A binder for this site on a bacterial rhodanese domain-containing protein had to reconcile two kinds of chemistry. Exposed tyrosines and aliphatic side chains offered surface to bury, but they lay among glutamates, arginines and histidines, which give up their water only at a cost.

Target sequence: MEMDPAQALEFLQANPSATLLDVREVEENAYCALKGSLLIPLNSLSEALSYVDEKKAVVVYCHHGIRSLAAVRMLREKGFTKATSLRGGIDLWSTQIDASVPRY

Starting binder: QLSEKEKKKIPKIIKRDYDRIIELLEQGKKSSKEQGESERRIDLLILQAMKADRDGDKKEAERLLKKLEEEEKRFAQ

Modelled complex:
């Protein structure tokens, strides 16, 4: 249900068509975001599922990797059975993958 | 670059988001007949970890997420 940052980097590099889904609030995304990510705040996700291509792999992230776990559970219940969460969120990504991403 | 004032608003925005998501998850619970016991335990651990993180208890949130990982490994076998 989760990938650590190194696994997610390798996966996204091998699967450039995968959806990188940001489920944070708009203000968090405006502060910093992973390149190429699609923003759908978790509170809006259930009514915005048509924007998530179910034929593509989905990697979901948030700030610390907890909201994204709830999102993955919701997505899998709706038929996105391969949805995965970025463990530790953008915060852990900043420390392990890309130090240019600010922490907050 | 956001100002320090704008950056300071983000923790409050996150707390409000957690409160809404927690309420939604508690209202959306399914009966045990509609959801497997392992799936229910996973969803409860996610809910508990979210409450802990909202309240700033990072050690408890980490403990619960590790327990979630263990539960998922058991379920996958």
């Amino acid at each position: 249900m989760e990938m650590d940052p190194a696994q997610a980097l390798e996966f996204l590099q091998a699967n450039p068509s995968a959806t990188l889904l940001d489920v944070r609030e708009v203000e968090e995304n405006a502060y910093c975001a992973l390149k190429g990510s699609l923003l759908i705040p978790l509170n809006s996700l259930s009514e915005a599922l048509s924007y998530v291509d179910e034929k593509k792999a989905v990697v979901v992230y948030c700030h610390h990797g907890i909201r994204s776990l709830a999102a993955v559970r919701m997505l899998r219940e709706k038929g996105f059975t391969k949805a995965t969460s970025l463990r530790g969120g953008i915060d852990l990504w900043s420390t392990q993958i890309d130090a240019s991403v600010p922490r907050y | 670059q956001l100002s320090e004032k704008e950056k300071k608003k983000i923790p409050k925005i996150i707390k409000r988001d957690y409160d809404r998501i927690i309420e939604l998850l508690e209202q959306g619970k399914k009966s045990s007949k509609e959801q497997g016991e392992s799936e229910r335990r996973i969803d409860l651990l996610i809910l508990q970890a979210m409450k802990a993180d909202r309240d700033g208890d990072k050690k408890e949130a980490e403990r619960l997420l590790k327990k979630l990982e263990e539960e998922e490994k058991r379920f996958a076998q």

All structures were modelled, and every outcome was a prediction from a computed score rather than a measurement.

The binder began with three helices at the interface. Helix 1 ran from target Y31 and Y104, past the acidic E25, E27 and E28, to target L42 and R67. Helix 2 covered the target from H64 to R73, and helix 3 reached target M1, I66, L69 and R87. Each round mutated the running best, initially this design, and was compared with it.

## Round 1: I13M and I14L

Together, I13M and I14L in helix 1 were predicted to be very harmful. Binder I13 had rested against target E25 and E27, and binder I14 against target E28 and Y104. The methionine met target R67 instead, the leucine found no steady partner, and binder L2 and K7 left target Y31. Both replacements were hydrophobic, which suggested a problem of shape.

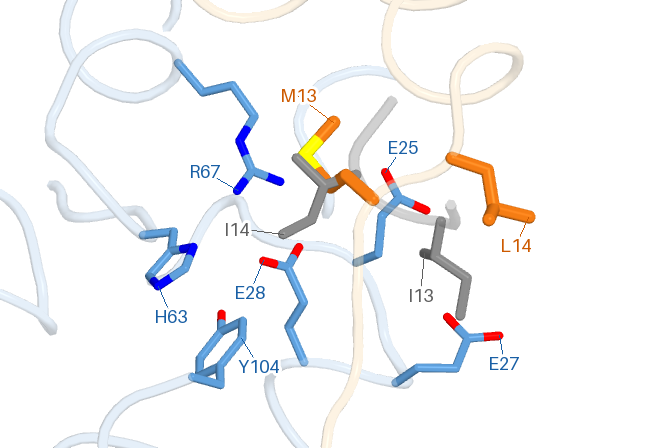
I13M and I14L, with old side chains gray, new ones orange, and target E25, E27, E28, H63, R67 and Y104 blue. Here and below, any dashes link polar atoms that lie close in one sampled model; some don't hold up in repeat predictions, and the text doesn't count them.

## Round 2: L2F, Y18F, R20Y and D53N

The combination of L2F, Y18F, R20Y and D53N was far inferior by the score. The original residues had touched target Y31, R67, E25 and H64, respectively, with binder R20 forming a salt bridge and D53 a hydrogen bond. The variant could not be placed reliably, so no new contacts could explain the loss.

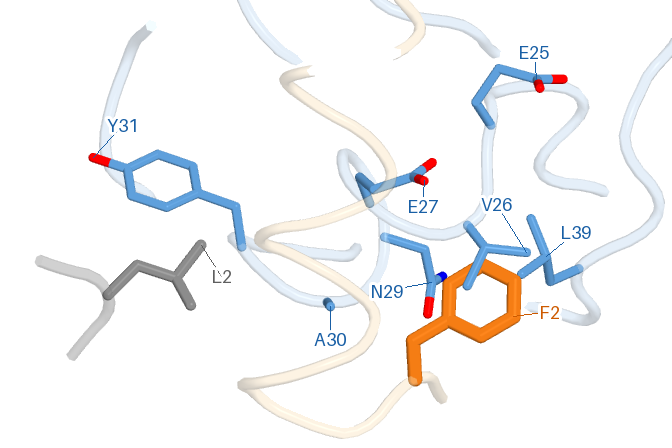
L2F, with the variant laid onto the earlier design's pose, beside target E25, E27 and Y31.

## Round 3: I10T and D53N

Pairing I10T with D53N was expected to hurt badly. Binder I10 had leaned on target Y31 and Y104, and threonine offered less hydrocarbon to those rings. Asparagine removed a negative charge beside target H64. Again the binder's placement was uncertain. D53N, shared with round 2, was a suspect but was never tested alone.

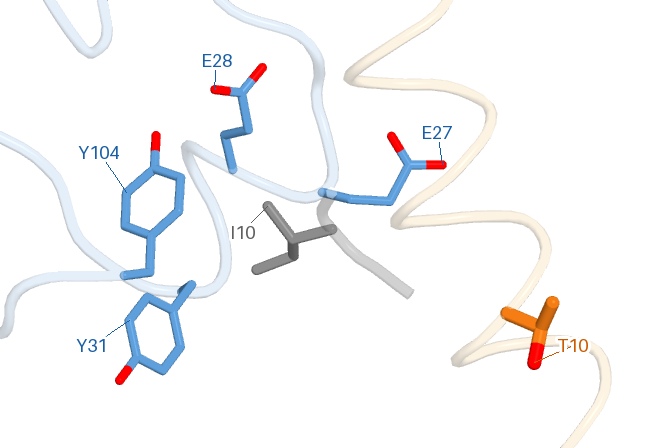
I10T, superimposed on the earlier design's pose, near target E27, E28, Y31 and Y104.

## Round 4: I10M and P11Q

I10M and P11Q in helix 1 were predicted to be helpful, and both entered the running best. Methionine kept the contacts with target Y31 and Y104 and extended to E27 and E28, although binder K7 left Y31. Position 11 made no steady contact before or after, but replacing proline may have regularized the helix. Either mutation could have contributed.

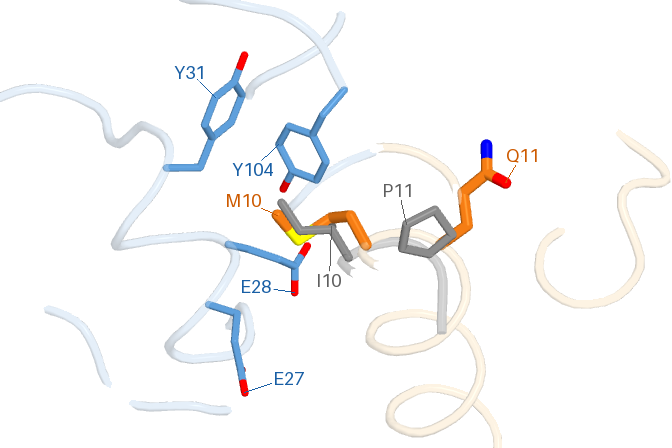
I10M and P11Q beside target E27, E28, Y31 and Y104.

## Round 5: I21L and I46F

With I21L and I46F, the design was inferior by the score. Binder position 21 kept target L42 but exchanged R67 for A70. In helix 2, phenylalanine met target L69, A70 and R73, as isoleucine had. Binder R20 lost its salt bridge to target E25, perhaps because the bulkier ring shifted the helices.

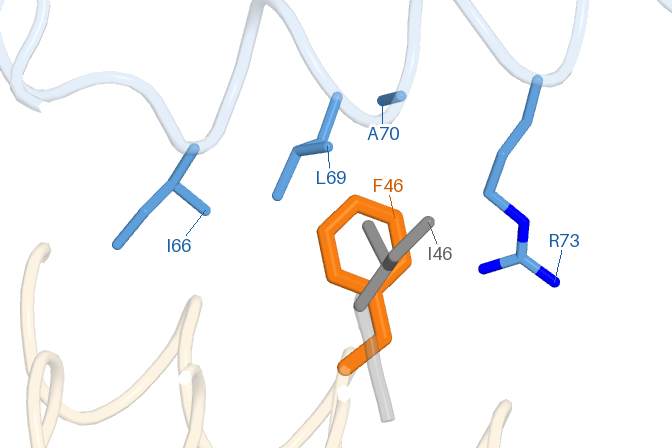
I46F among target I66, L69, A70 and R73.

## Round 6: E39R and I42R

Two helix 2 mutations, E39R and I42R, were predicted to be strongly harmful. Both original residues had only grazed target R73, and the variant had no dependable docked arrangement. Repulsion between the added arginines and R73 was a plausible cause.

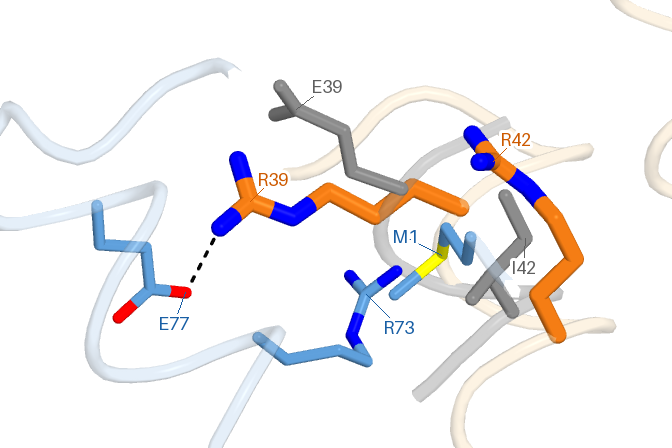
E39R and I42R near target M1, R73 and E77.

## Round 7: L2F and A49Q

L2F with A49Q was expected to hurt considerably. In the binder's opening loop, phenylalanine touched target Y31 and Y104 but lacked the backbone hydrogen bond that L2 had made to Y31. Glutamine pressed on target I66, which alanine had only brushed, while binder L65 lost that contact. A displaced loop or a polar amide against hydrocarbon could have been responsible.

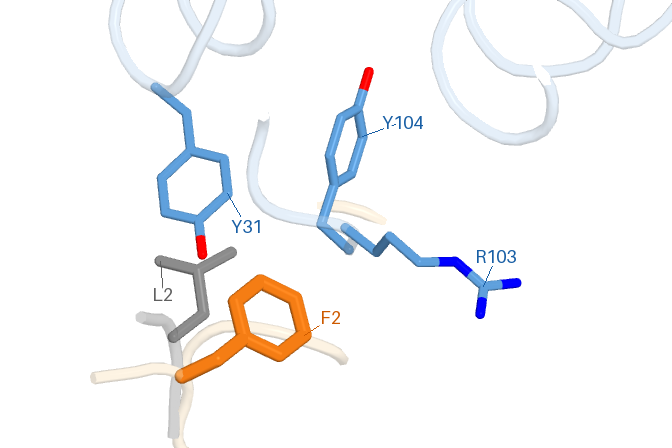
L2F beside target Y31, R103 and Y104.

## Round 8: A49I and E72Q

A49I and E72Q were predicted to be harmless, but brought no gain and were not kept. Isoleucine settled against target I66 as binder L65 withdrew, apparently an acceptable hydrophobic exchange. In helix 3, glutamine stayed against target M1 without the glutamate's hydrogen bond to its backbone, suggesting that this bond was dispensable.

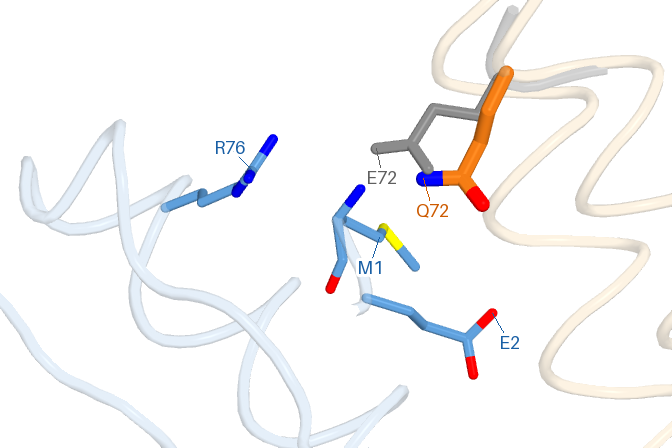
E72Q near target M1, E2 and R76.

## Round 9: Q1K, E39D, I42M and E72R

By the score, the variant bearing Q1K, E39D, I42M and E72R was greatly inferior. Binder positions 1 and 42 remained marginal, and D39 gained a salt bridge and a backbone hydrogen bond with target R73. Binder R72 still touched target M1 but lost the hydrogen bond and brought positive charge near target R87. That repulsion may have outweighed the gains.

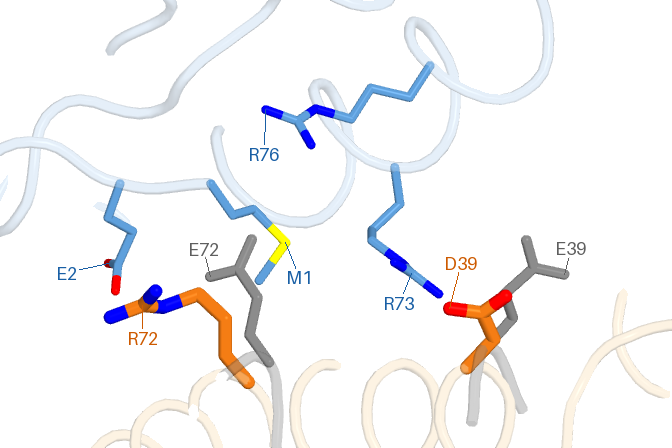
E72R and E39D with target M1, E2, R73 and R76.

## Round 10: L65F and E72S

L65F and E72S, both in helix 3, were expected to hurt. Phenylalanine retained the leucine's contact with target I66, while serine hydrogen-bonded to the backbone of target E2 in place of M1. Binder I46 and A49 gained contact with target I66 and binder D53 lost it. These exchanges did not clearly explain the decline.

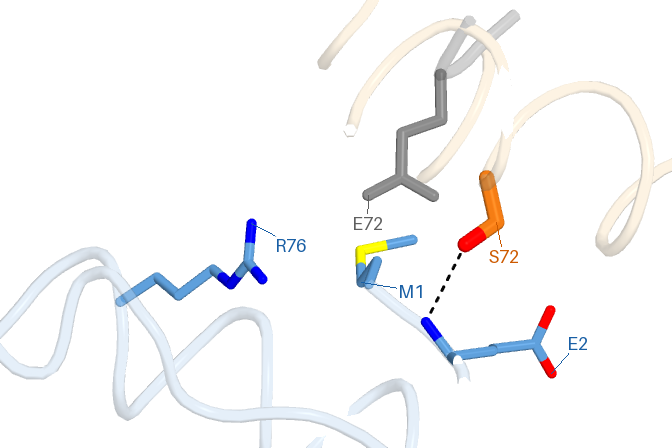
E72S beside target M1, E2 and R76.

## Round 11: L25M, G36S, K58R and F75A

The set L25M, G36S, K58R and F75A was superior by the score, and all four were carried forward. Binder K58 in helix 3 had lacked a steady partner, whereas arginine lay against target H64 and hydrogen-bonded to it. Binder D53 also gained packing and a hydrogen bond there. Position 25 still only skimmed target A70, and positions 36 and 75 made no lasting contact. The network around H64 was the most visible explanation, although K58R was not isolated.

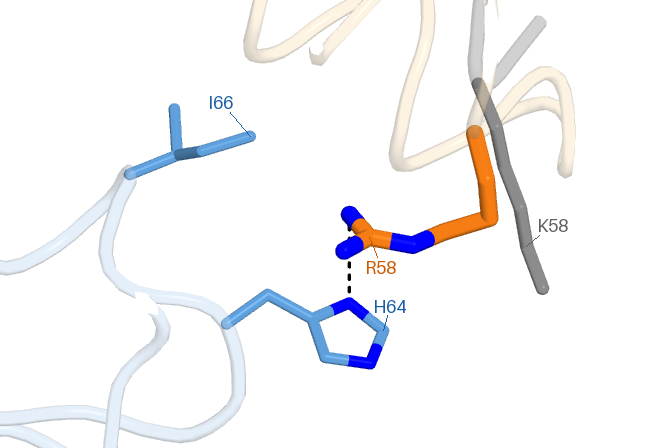
K58R with target H64 and I66.

## Round 12: K7Q and I21A

K7Q and I21A in helix 1 were expected neither to help nor to hurt, so the running best stood. Glutamine reached target Y104, where lysine had made no steady contact. Alanine gave up the isoleucine's packing against target L42 and R67, while binder D17 gained hydrogen bonds to target N43. The new contacts may have offset the lost bulk.

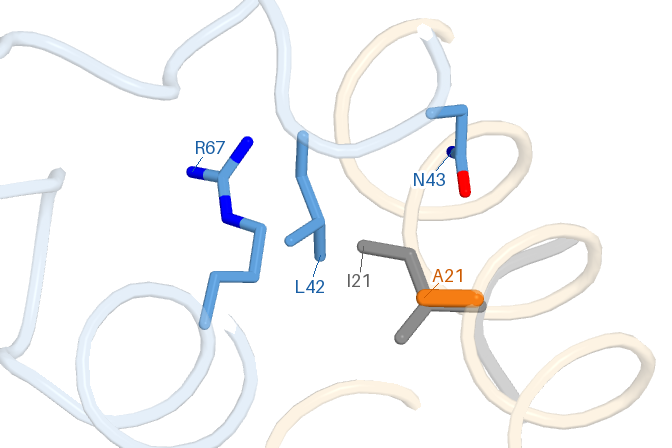
I21A near target L42, N43 and R67.

## Round 13: I13M and I46Q

I13M combined with I46Q was predicted to be severely harmful. Methionine kept target E27 but lost E25. Glutamine held only target A70, whereas isoleucine had also covered L69 and R73. A polar amide probably suited that patch poorly, but I13M had now appeared in two large losses, and the blame could not be divided.

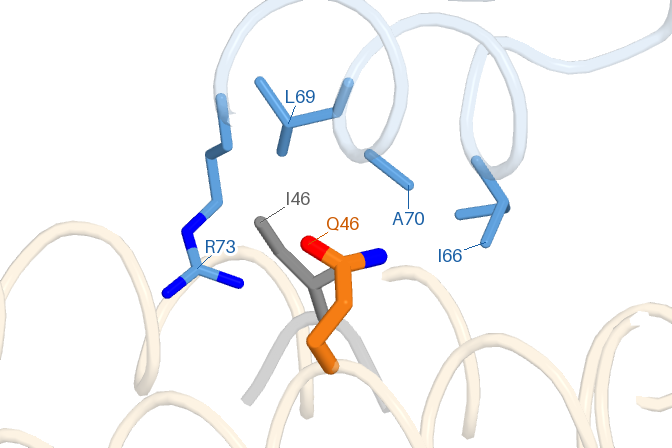
I46Q among target I66, L69, A70 and R73.

## Round 14: K7Q and E62R

K7Q with E62R was about level by the score and was not adopted. Glutamine again found target Y104, and position 62 in helix 3 had no steady partner with either charge. Binder R20 lost its salt bridge to target E25 at no evident net cost.

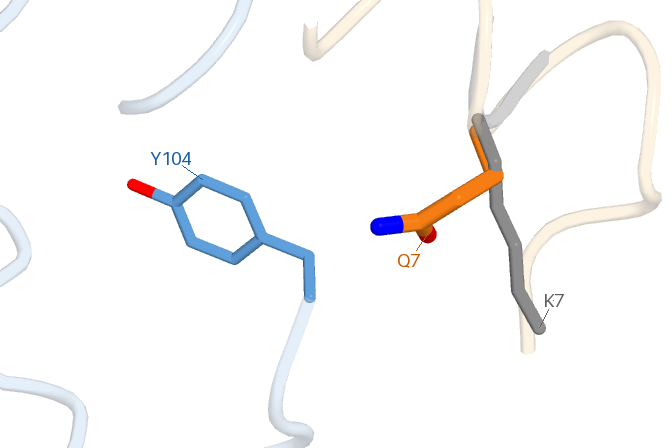
K7Q beside target Y104.

## Round 15: R20M and D53S

R20M and D53S were predicted to be harmless, leaving the running best unchanged. Methionine traded the salt bridge with target E25 for contact with target N43. Serine gave up target H64 and scarcely reached I66. The contrast with D53N suggested that aspartate was not essential, at least once binder R58 was available to bond with H64.

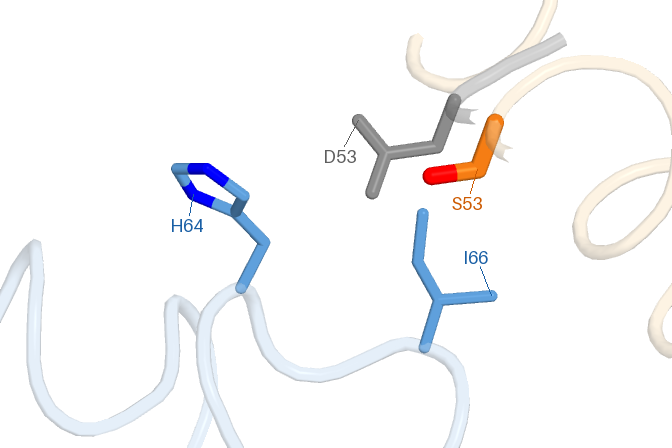
D53S near target H64 and I66.

## Round 16: D53S and E69D

Combining D53S with E69D was expected to make little difference, and neither was retained. Serine again lost target H64. In helix 3, the shorter aspartate preserved the salt bridge to target R87, though it lay near the like charge of target E2. Either acid seemed adequate there.

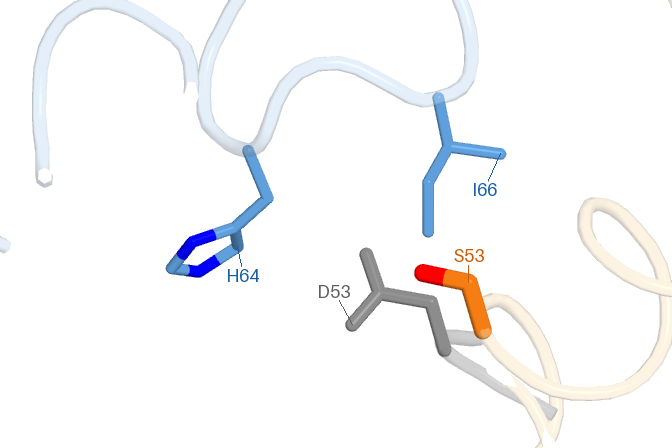
D53S with target H64 and I66.

## Round 17: Q1N and I13V

Q1N and I13V were predicted to be neutral and were not taken up. The binder's first residue remained at the fringe of target Y31. Valine preserved the isoleucine's contacts with target E25 and E27. Unlike methionine, both residues branch close to the backbone, a shape that may have suited this spot.

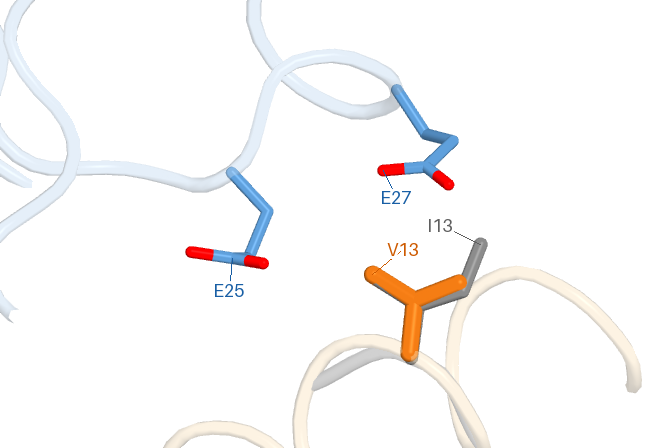
I13V against target E25 and E27.

## The resulting design

The overall best came from round 11 and was superior to the start by the score. It carried I10M, P11Q, L25M, G36S, K58R and F75A, and its interface was modelled with confidence.

Final binder: QLSEKEKKKMQKIIKRDYDRIIELMEQGKKSSKEQSESERRIDLLILQAMKADRDGDRKEAERLLKKLEEEEKRAAQ

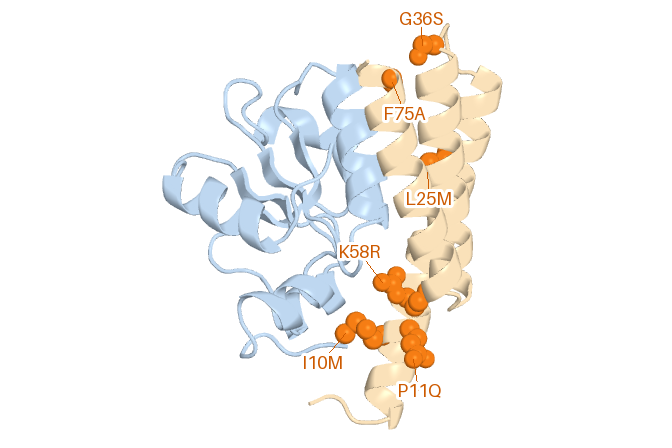
The final complex, with the target pale blue, the binder pale orange, and side chains that differ from the start as orange spheres.

The predictions favored hydrophobic side chains of particular shapes, although mutations always came in groups and single-position preferences remained inferences. Near the target's tyrosines and glutamates, the preferred binder had leucine at 2, methionine at 10 alongside glutamine at 11, isoleucine or valine at 13, and isoleucine at 14. Isoleucine at 46 covered target L69, A70 and R73, while nonpolar residues at binder 49, 50 and 65 surrounded target I66.

Around this core, the favored design placed binder R58 and D53 at target H64, an acid at binder 69 opposite target R87, and binder D17 and D43, never varied, opposite target R67 and R73. Binder positions 20, 21, 53 and 72 each accepted some change. The predictions argued against added arginines near target R73 or R87, phenylalanine at binder 2 or 46, glutamine at 46 or 49, methionine at 13, and asparagine at 53.